Researcher: The target is a response regulator from Actinomycetota.

Target sequence: MPRILLAEDNRLNQLVAVGVLRNLACDVEIVDDGAKAVEACLRDQFDAVLMDIMMPVMDGYEATARIRAGQEAAGLARTPIIGLSARAMDGDREVALNAGLDDYLTKPLREEQLRAAFQTWIPTPAEDEVLGPQPAAGALDITVDLTGRGLG

Starting minibinder: SEREEREFKEMLEMIERLLKEEATEEDFLALLRKYKESKNYESFKDALEVVFEVMEKRRKRARAQ

Here is the predicted structure of the unmutated complex.
Amino acid sequence: MPRILLAEDNRLNQLVAVGVLRNLACDVEIVDDGAKAVEACLRDQFDAVLMDIMMPVMDGYEATARIRAGQEAAGLARTPIIGLSARAMDGDREVALNAGLDDYLTKPLREEQLRAAFQTWIPTPAEDEVLGPQPAAGALDITVDLTGRGLG
Amino acid sequence: SEREEREFKEMLEMIERLLKEEATEEDFLALLRKYKESKNYESFKDALEVVFEVMEKRRKRARAQ
């Protein structure tokens, strides 16, 4: 089960995102500002981070840069960090990638966009289930087995 | 503000109840209507639309078992 850190200060967005993440069979831990996100990533290894850009205390860009520097200094593996924004804006993607984000999604988070991002950035678990003959829609109780991917 | 905190608390409680299947869509719509004049109304509406989608997908998976 992928372990996800959600850095989000809006309680409604937190709860909604948890609902979506649990539908994706993710275990989620929540922090409500960028400084707490930095502390969490340096104390524990997550499979991915969902990093809201606009947070109090420390925004997502600064938090990302600090996580990258701290992981490098501590010899920790690089964690995929996916930025979250209320709006797609010109230049924001370039700024996000320059800060060390791996990807960038627009809120509100939906299951299909998160599934696609996790398939791209979580190297092991997003497609780790192999289904037999599949009778229903792709989002239906698809649990990928532990072996290597057979999916395209 | 204190009013915004009360609004969010009530909405959070409703969303938790919906996700636990301890409330109905009618319950949430009544609460949303209570806050129709809130500056946060659209955020509440967006959040609940995602929750409806979450619950629909859970029910669809349950029926397909």

Modeller: Every structure and change in binding here is computed, not measured.

Researcher: Assuming the R58H mutant were built, would it beat the starting binder?

Modeller: Probably not; it is predicted to fall far short. Arg58, in binder helix 3, hydrogen-bonds to the target's Asn23 and Gly19 backbone. Histidine may be too short to reach both, and the mutant has no reliable placement. The starting binder remains the parent sequence.

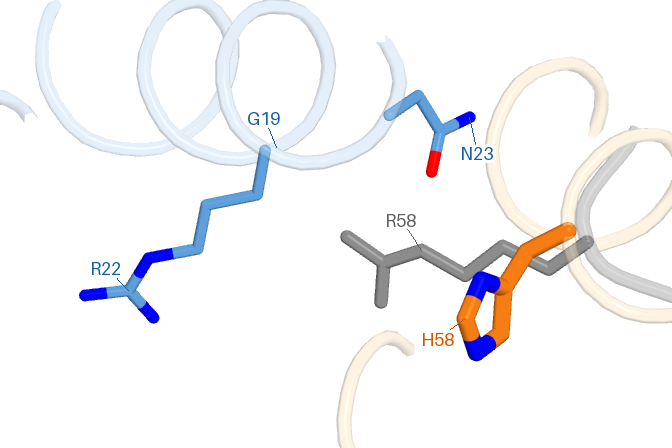
R58H overlaid on the parent's pose, with the old side chain gray, the new one orange, and target Gly19, Arg22 and Asn23 blue. Each close-up shows one of several predicted models, with close polar atoms joined by dashes; some don't hold up in repeat predictions, and the text doesn't count them.

Researcher: Should F44I bind worse than the parent sequence?

Modeller: Yes, it is expected to. Phe44, also in binder helix 3, rests against target Leu12. The smaller isoleucine may cover that leucine less well, though its position is uncertain.

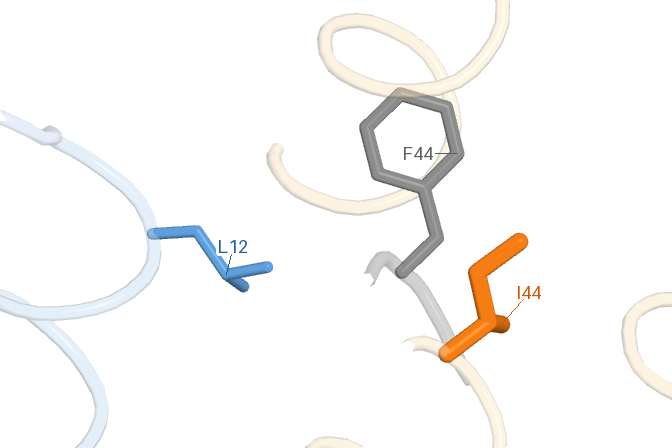
F44I beside target Leu12.

Researcher: How would you categorise R58I: affinity-enhancing, reducing or neutral?

Modeller: Strongly affinity-reducing, by prediction. Isoleucine's side chain cannot make arginine's hydrogen bonds, which may be why no clear binding mode emerges.

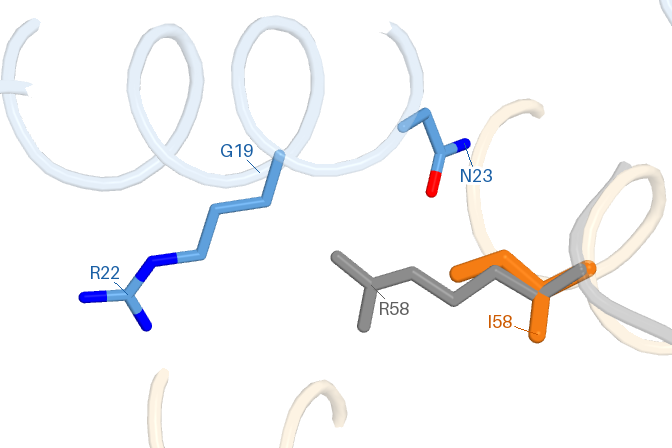
R58I overlaid on the parent's pose, near target Gly19, Arg22 and Asn23.

Researcher: Suppose V50D and K57Y were introduced together. What would happen?

Modeller: Binding would probably weaken greatly. In binder helix 3, Val50 touches target Val16 and Pro108, while Lys57 forms salt bridges with target Glu111 and Glu112. The mutant's pose is unresolved. Aspartate brings charge to a nonpolar patch and tyrosine removes a complementary charge, so either could be responsible.

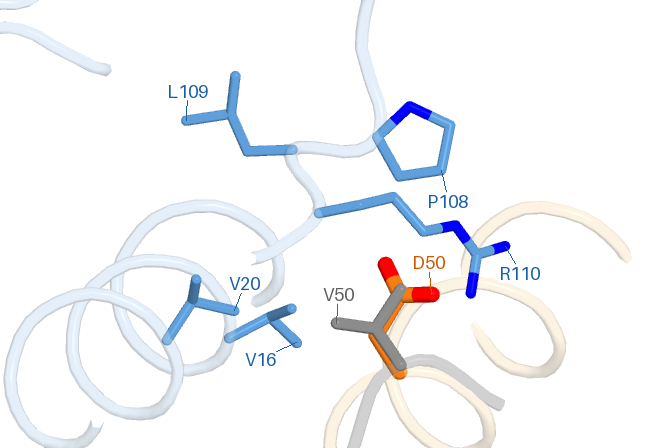
V50D overlaid on the parent's pose, near target Val16, Val20 and Pro108.

Researcher: Is the mutant with F44W and R58N worse than the parent sequence?

Modeller: Yes, far worse in the prediction, with no dependable pose. Tryptophan might crowd target Leu12, and asparagine probably lacks the reach to bridge target Gly19 and Asn23. Their effects cannot be separated.

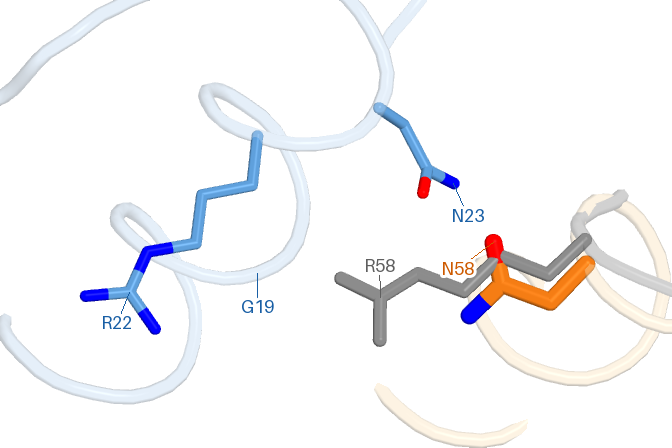
R58N overlaid on the parent's pose, near target Gly19, Arg22 and Asn23.

Researcher: If E53Y were built, would it beat the parent sequence?

Modeller: Probably not; it should bind far more weakly. Glu53, in binder helix 3, forms a salt bridge with target Arg110, despite lying near the like-charged target Glu112. Tyrosine trades that charge for a bulky ring, perhaps explaining why the mutant cannot be placed with confidence.

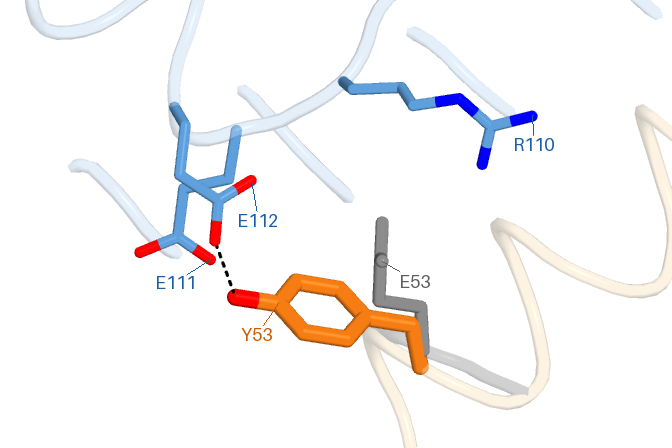
E53Y with target Arg110, Glu111 and Glu112.

Researcher: In deciding what to keep, should we expect M11Y to bind worse?

Modeller: Yes, it is predicted to trail the parent sequence. Met11, in binder helix 1, lies against target Leu12. A rigid ring may fit there less easily than flexible methionine, but the new geometry is unclear.

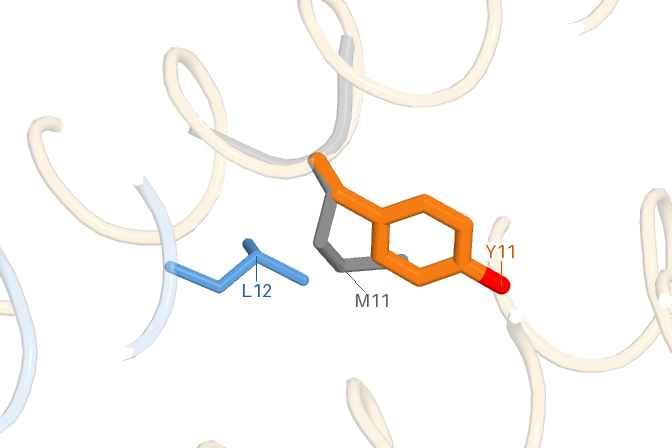
M11Y overlaid on the parent's pose, beside target Leu12.

Researcher: Which category does E53N fall into?

Modeller: Affinity-reducing, as computed. Asparagine loses the bridge to target Arg110 and finds no lasting partner, while binder Lys57 stops nestling against target Glu111. Binder Phe8 and Ala47 gain contacts with target Asn10 and Leu12, respectively, apparently without making up the loss.

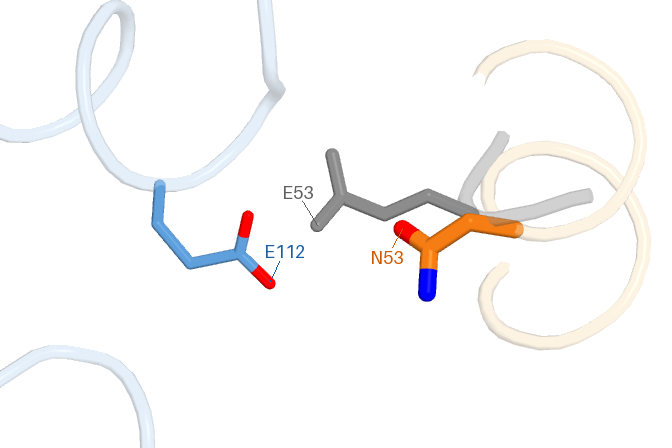
E53N near target Glu112, with the parent overlaid on the new pose.

Researcher: What would happen with E53H?

Modeller: Predicted binding weakens. Histidine hydrogen-bonds to target Glu112, but the binder shifts, losing the Arg110 bridge and the packing of its Lys57 against target Glu111. The hydrogen bond seems a poor substitute for the charge pair.

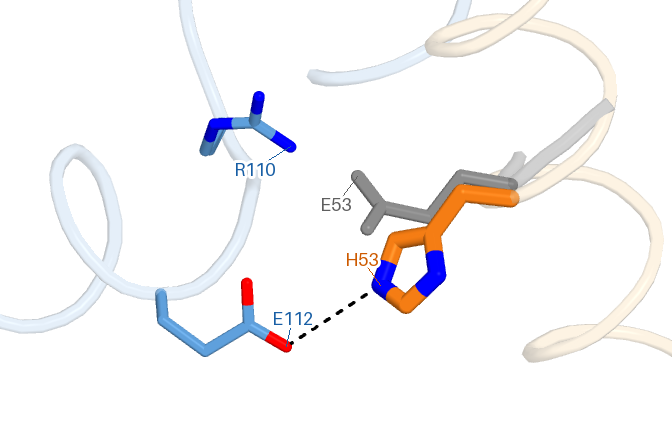
E53H with target Arg110 and Glu112.

Researcher: Is R58Q worse than the parent sequence?

Modeller: Yes, it is modelled as far worse, with no trustworthy arrangement on the target. Glutamine can donate hydrogen bonds, so polarity alone seems insufficient. Engaging target Gly19 and Asn23 may take arginine's length and broad guanidinium tip.

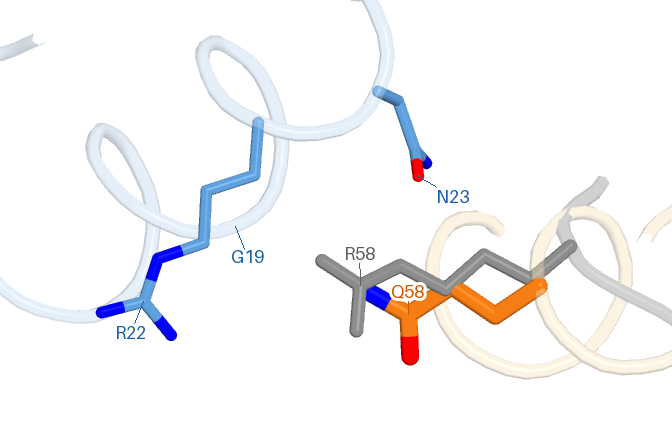
R58Q with target Gly19, Arg22 and Asn23.

Researcher: Would a mutant combining L19H and R58K beat the parent sequence?

Modeller: Probably not; it is expected to fall far short. Leu19, in binder helix 1, only grazes target Leu15 and Gly19, and histidine makes that edge more polar. Lysine keeps the charge of binder Arg58 but lacks its hydrogen-bonding geometry. With the pose uncertain, either mutation could contribute.

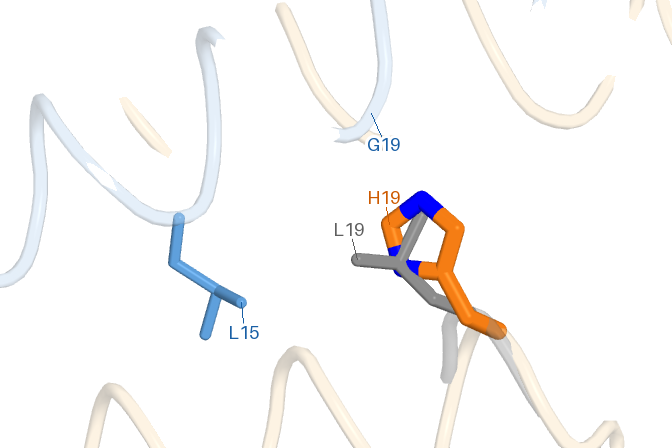
L19H overlaid on the parent's pose, near target Leu15 and Gly19.

Researcher: Should L12V bind worse than the parent sequence?

Modeller: No, it is predicted to bind better. In binder helix 1, valine keeps leucine's contacts with target Arg11, Leu12 and Leu15. Binder Phe8 now also reaches target Asn10 and Arg11, and binder Glu16 gains a salt bridge to that arginine. The shorter side chain may let the helix settle more snugly. This mutant becomes the parent sequence.

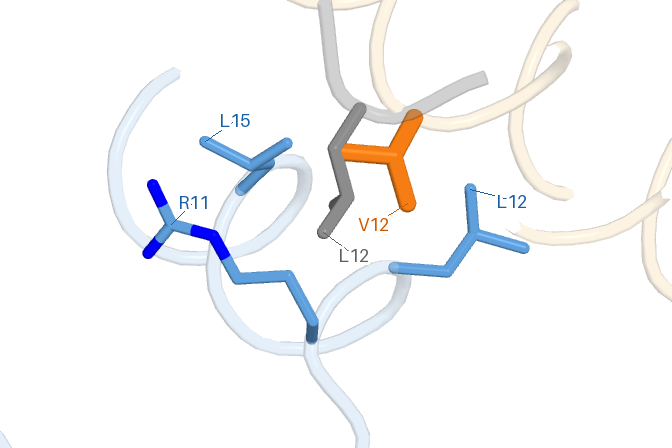
L12V with target Arg11, Leu12 and Leu15.

Researcher: How would you categorise V51F with V54K?

Modeller: Strongly affinity-reducing in the prediction. In binder helix 3, Val51 brushes target Val16, while Val54 sits against target Gly19 and Val20 and makes a backbone hydrogen bond to Asn23. Phenylalanine might crowd the interface, or lysine might bury a charge, but no convincing pose is available to tell.

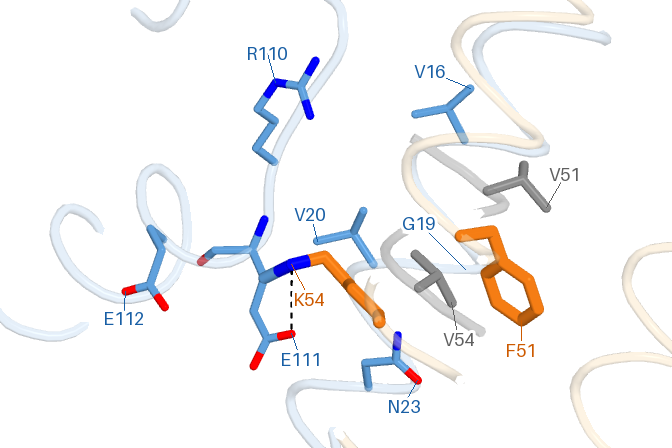
V51F and V54K with target Val16, Gly19, Val20 and Asn23.

Researcher: Suppose L19R were introduced. How would binding change?

Modeller: It is expected to weaken sharply. Where leucine lightly touches target Leu15 and Gly19, arginine brings a positive charge near target Arg22, suggesting repulsion. Binder Phe8 also loses contact with target Arg11.

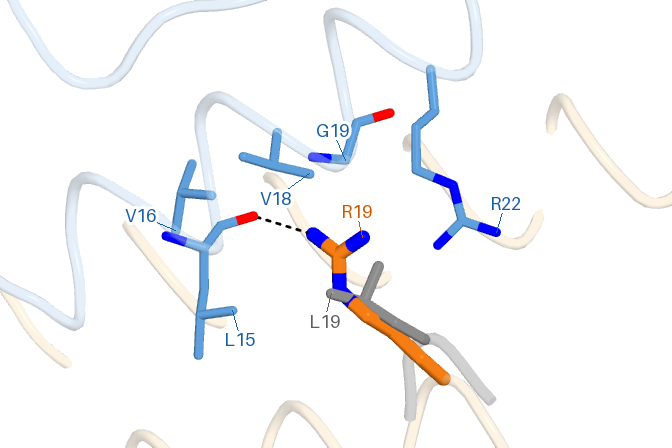
L19R with target Leu15, Gly19 and Arg22.

Researcher: Is E53I worse than the parent sequence?

Modeller: Yes, worse by prediction. Isoleucine merely skims target Arg110, where glutamate forms a salt bridge. Tyrosine, asparagine, histidine and isoleucine all remove the negative charge, making that the likeliest shared cause.

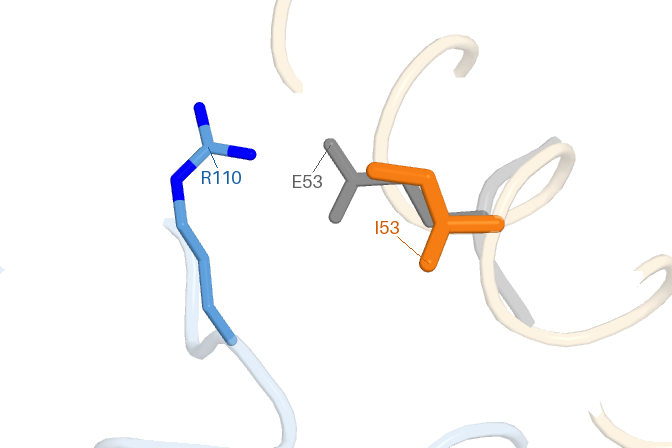
E53I beside target Arg110.

Researcher: Assuming F8M and V12A were combined, would they beat the parent sequence?

Modeller: Most likely, yes; predicted binding improves. In binder helix 1, Phe8 touches target Asn10, Arg11 and Leu12, whereas Met8 keeps only Leu12. Binder Ala12 keeps target Arg11 but gives up Leu12 and Leu15, and binder Phe44 and Ala47 also lose target Leu12. These losses do not explain the gain, and neither mutation can take sole credit. Both enter the parent sequence.

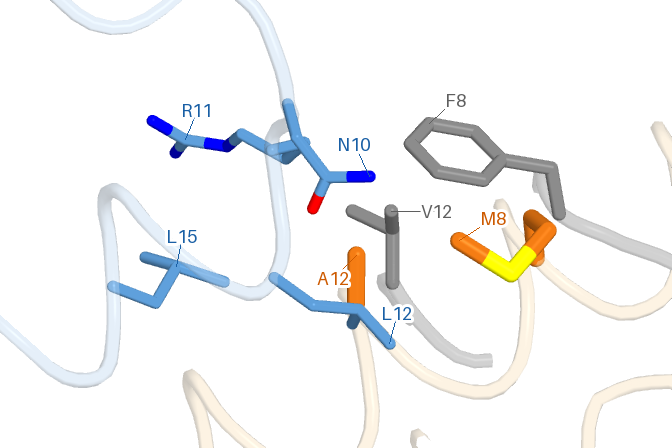
F8M and V12A with target Asn10, Arg11, Leu12 and Leu15.

Researcher: Should we expect F28A to bind worse?

Modeller: No, it is computed to bind better. Position 28, in binder helix 2, makes no consistent target contact with either side chain. Binder Phe44 regains target Leu12, while binder Ala12, Val50 and Lys57 lose packing against target Arg11, Arg110 and Glu111, respectively. The helices may adjust against one another, but the contacts give no clear explanation. F28A joins the parent sequence.

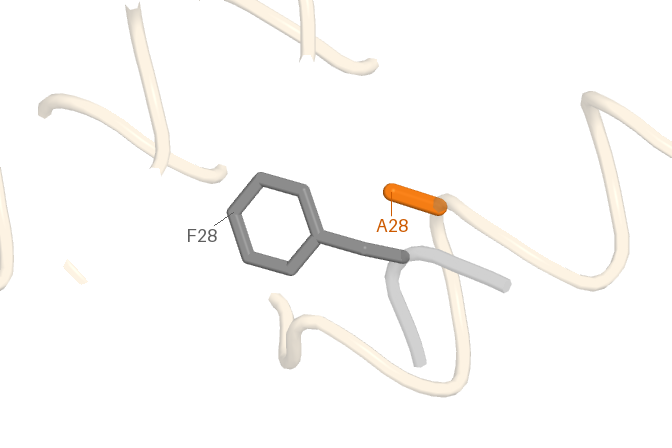
F28A with the parent overlaid on the new pose and no target residue close enough to draw.

Researcher: Which category fits E16Q with V54L?

Modeller: Affinity-reducing, as modelled. Binder Gln16 still touches target Leu15 but loses the salt bridge to Arg11. Binder Leu54 keeps target Gly19 and Val20, and leans on Asn23 without the earlier backbone hydrogen bond. Binder Arg58 also loses its bond to target Gly19. These polar losses may outweigh new contacts from binder Met8 and Ala12 to target Arg11, though neither mutation is isolated.

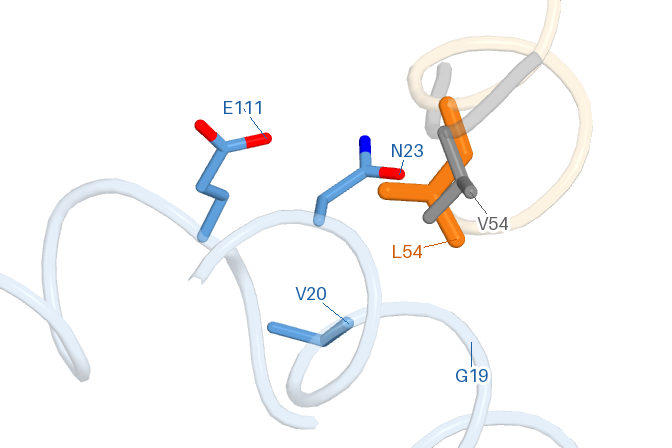
V54L with target Gly19, Val20, Asn23 and Glu111.

Researcher: What would V50W do to binding?

Modeller: It is predicted to weaken it greatly. Valine fits against target Val16 and Pro108, whereas tryptophan meets Val16 and Gly19, and the binder shifts. Binder Val54 leaves target Gly19 and Val20, and binder Glu16 leaves target Leu15. Binder Met8, Asn40 and Ser43 pick up target Arg11, Asn10 and Leu12, respectively, but the ring seems too large for the original fit.

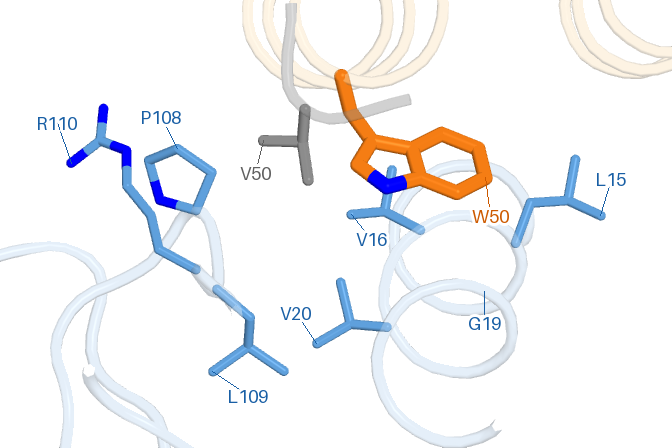
V50W with target Val16, Gly19, Val20 and Pro108.

Researcher: Which design is best overall?

Modeller: The one carrying F8M, L12A and F28A relative to the start. It is predicted to bind far better than the starting binder, with a confidently modelled interface.

Final sequence: SEREEREMKEMAEMIERLLKEEATEEDALALLRKYKESKNYESFKDALEVVFEVMEKRRKRARAQ

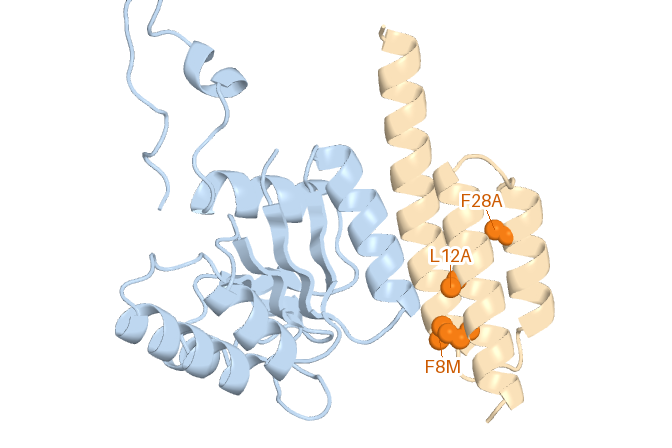
The final complex, with the target pale blue, the binder pale orange and the side chains changed by F8M, L12A and F28A as orange spheres.

Researcher: What does this target want from a binder?

Modeller: The predictions favor a nonpolar centre with well-matched polar partners around it. Binder Met8, Met11, Ile15 and Phe44 gather around target Leu12, with Ile15 also covering target Leu15. Compact valines at binder positions 50 and 54 suit the surface formed by target Val16, Gly19, Val20 and Pro108.

Around that centre, they favor binder Arg58 for hydrogen bonds to target Gly19 and Asn23, and binder Glu53 for pairing with target Arg110. Every replacement tried at either position lowers predicted binding. Binder Glu16, Glu49, Lys57 and Arg61 add salt bridges to target Arg11, Arg110, Glu112 and Glu111, respectively, though their individual worth is untested. A smaller side chain is favored at binder position 12, as is alanine at 28, away from the interface.

On the binder, the predictions argue against tryptophan at 50, tyrosine at 11, isoleucine at 44 and a positive charge at 19, near target Arg22. Charges at 50 or 54 also look unfavorable, although that evidence comes only from paired mutations.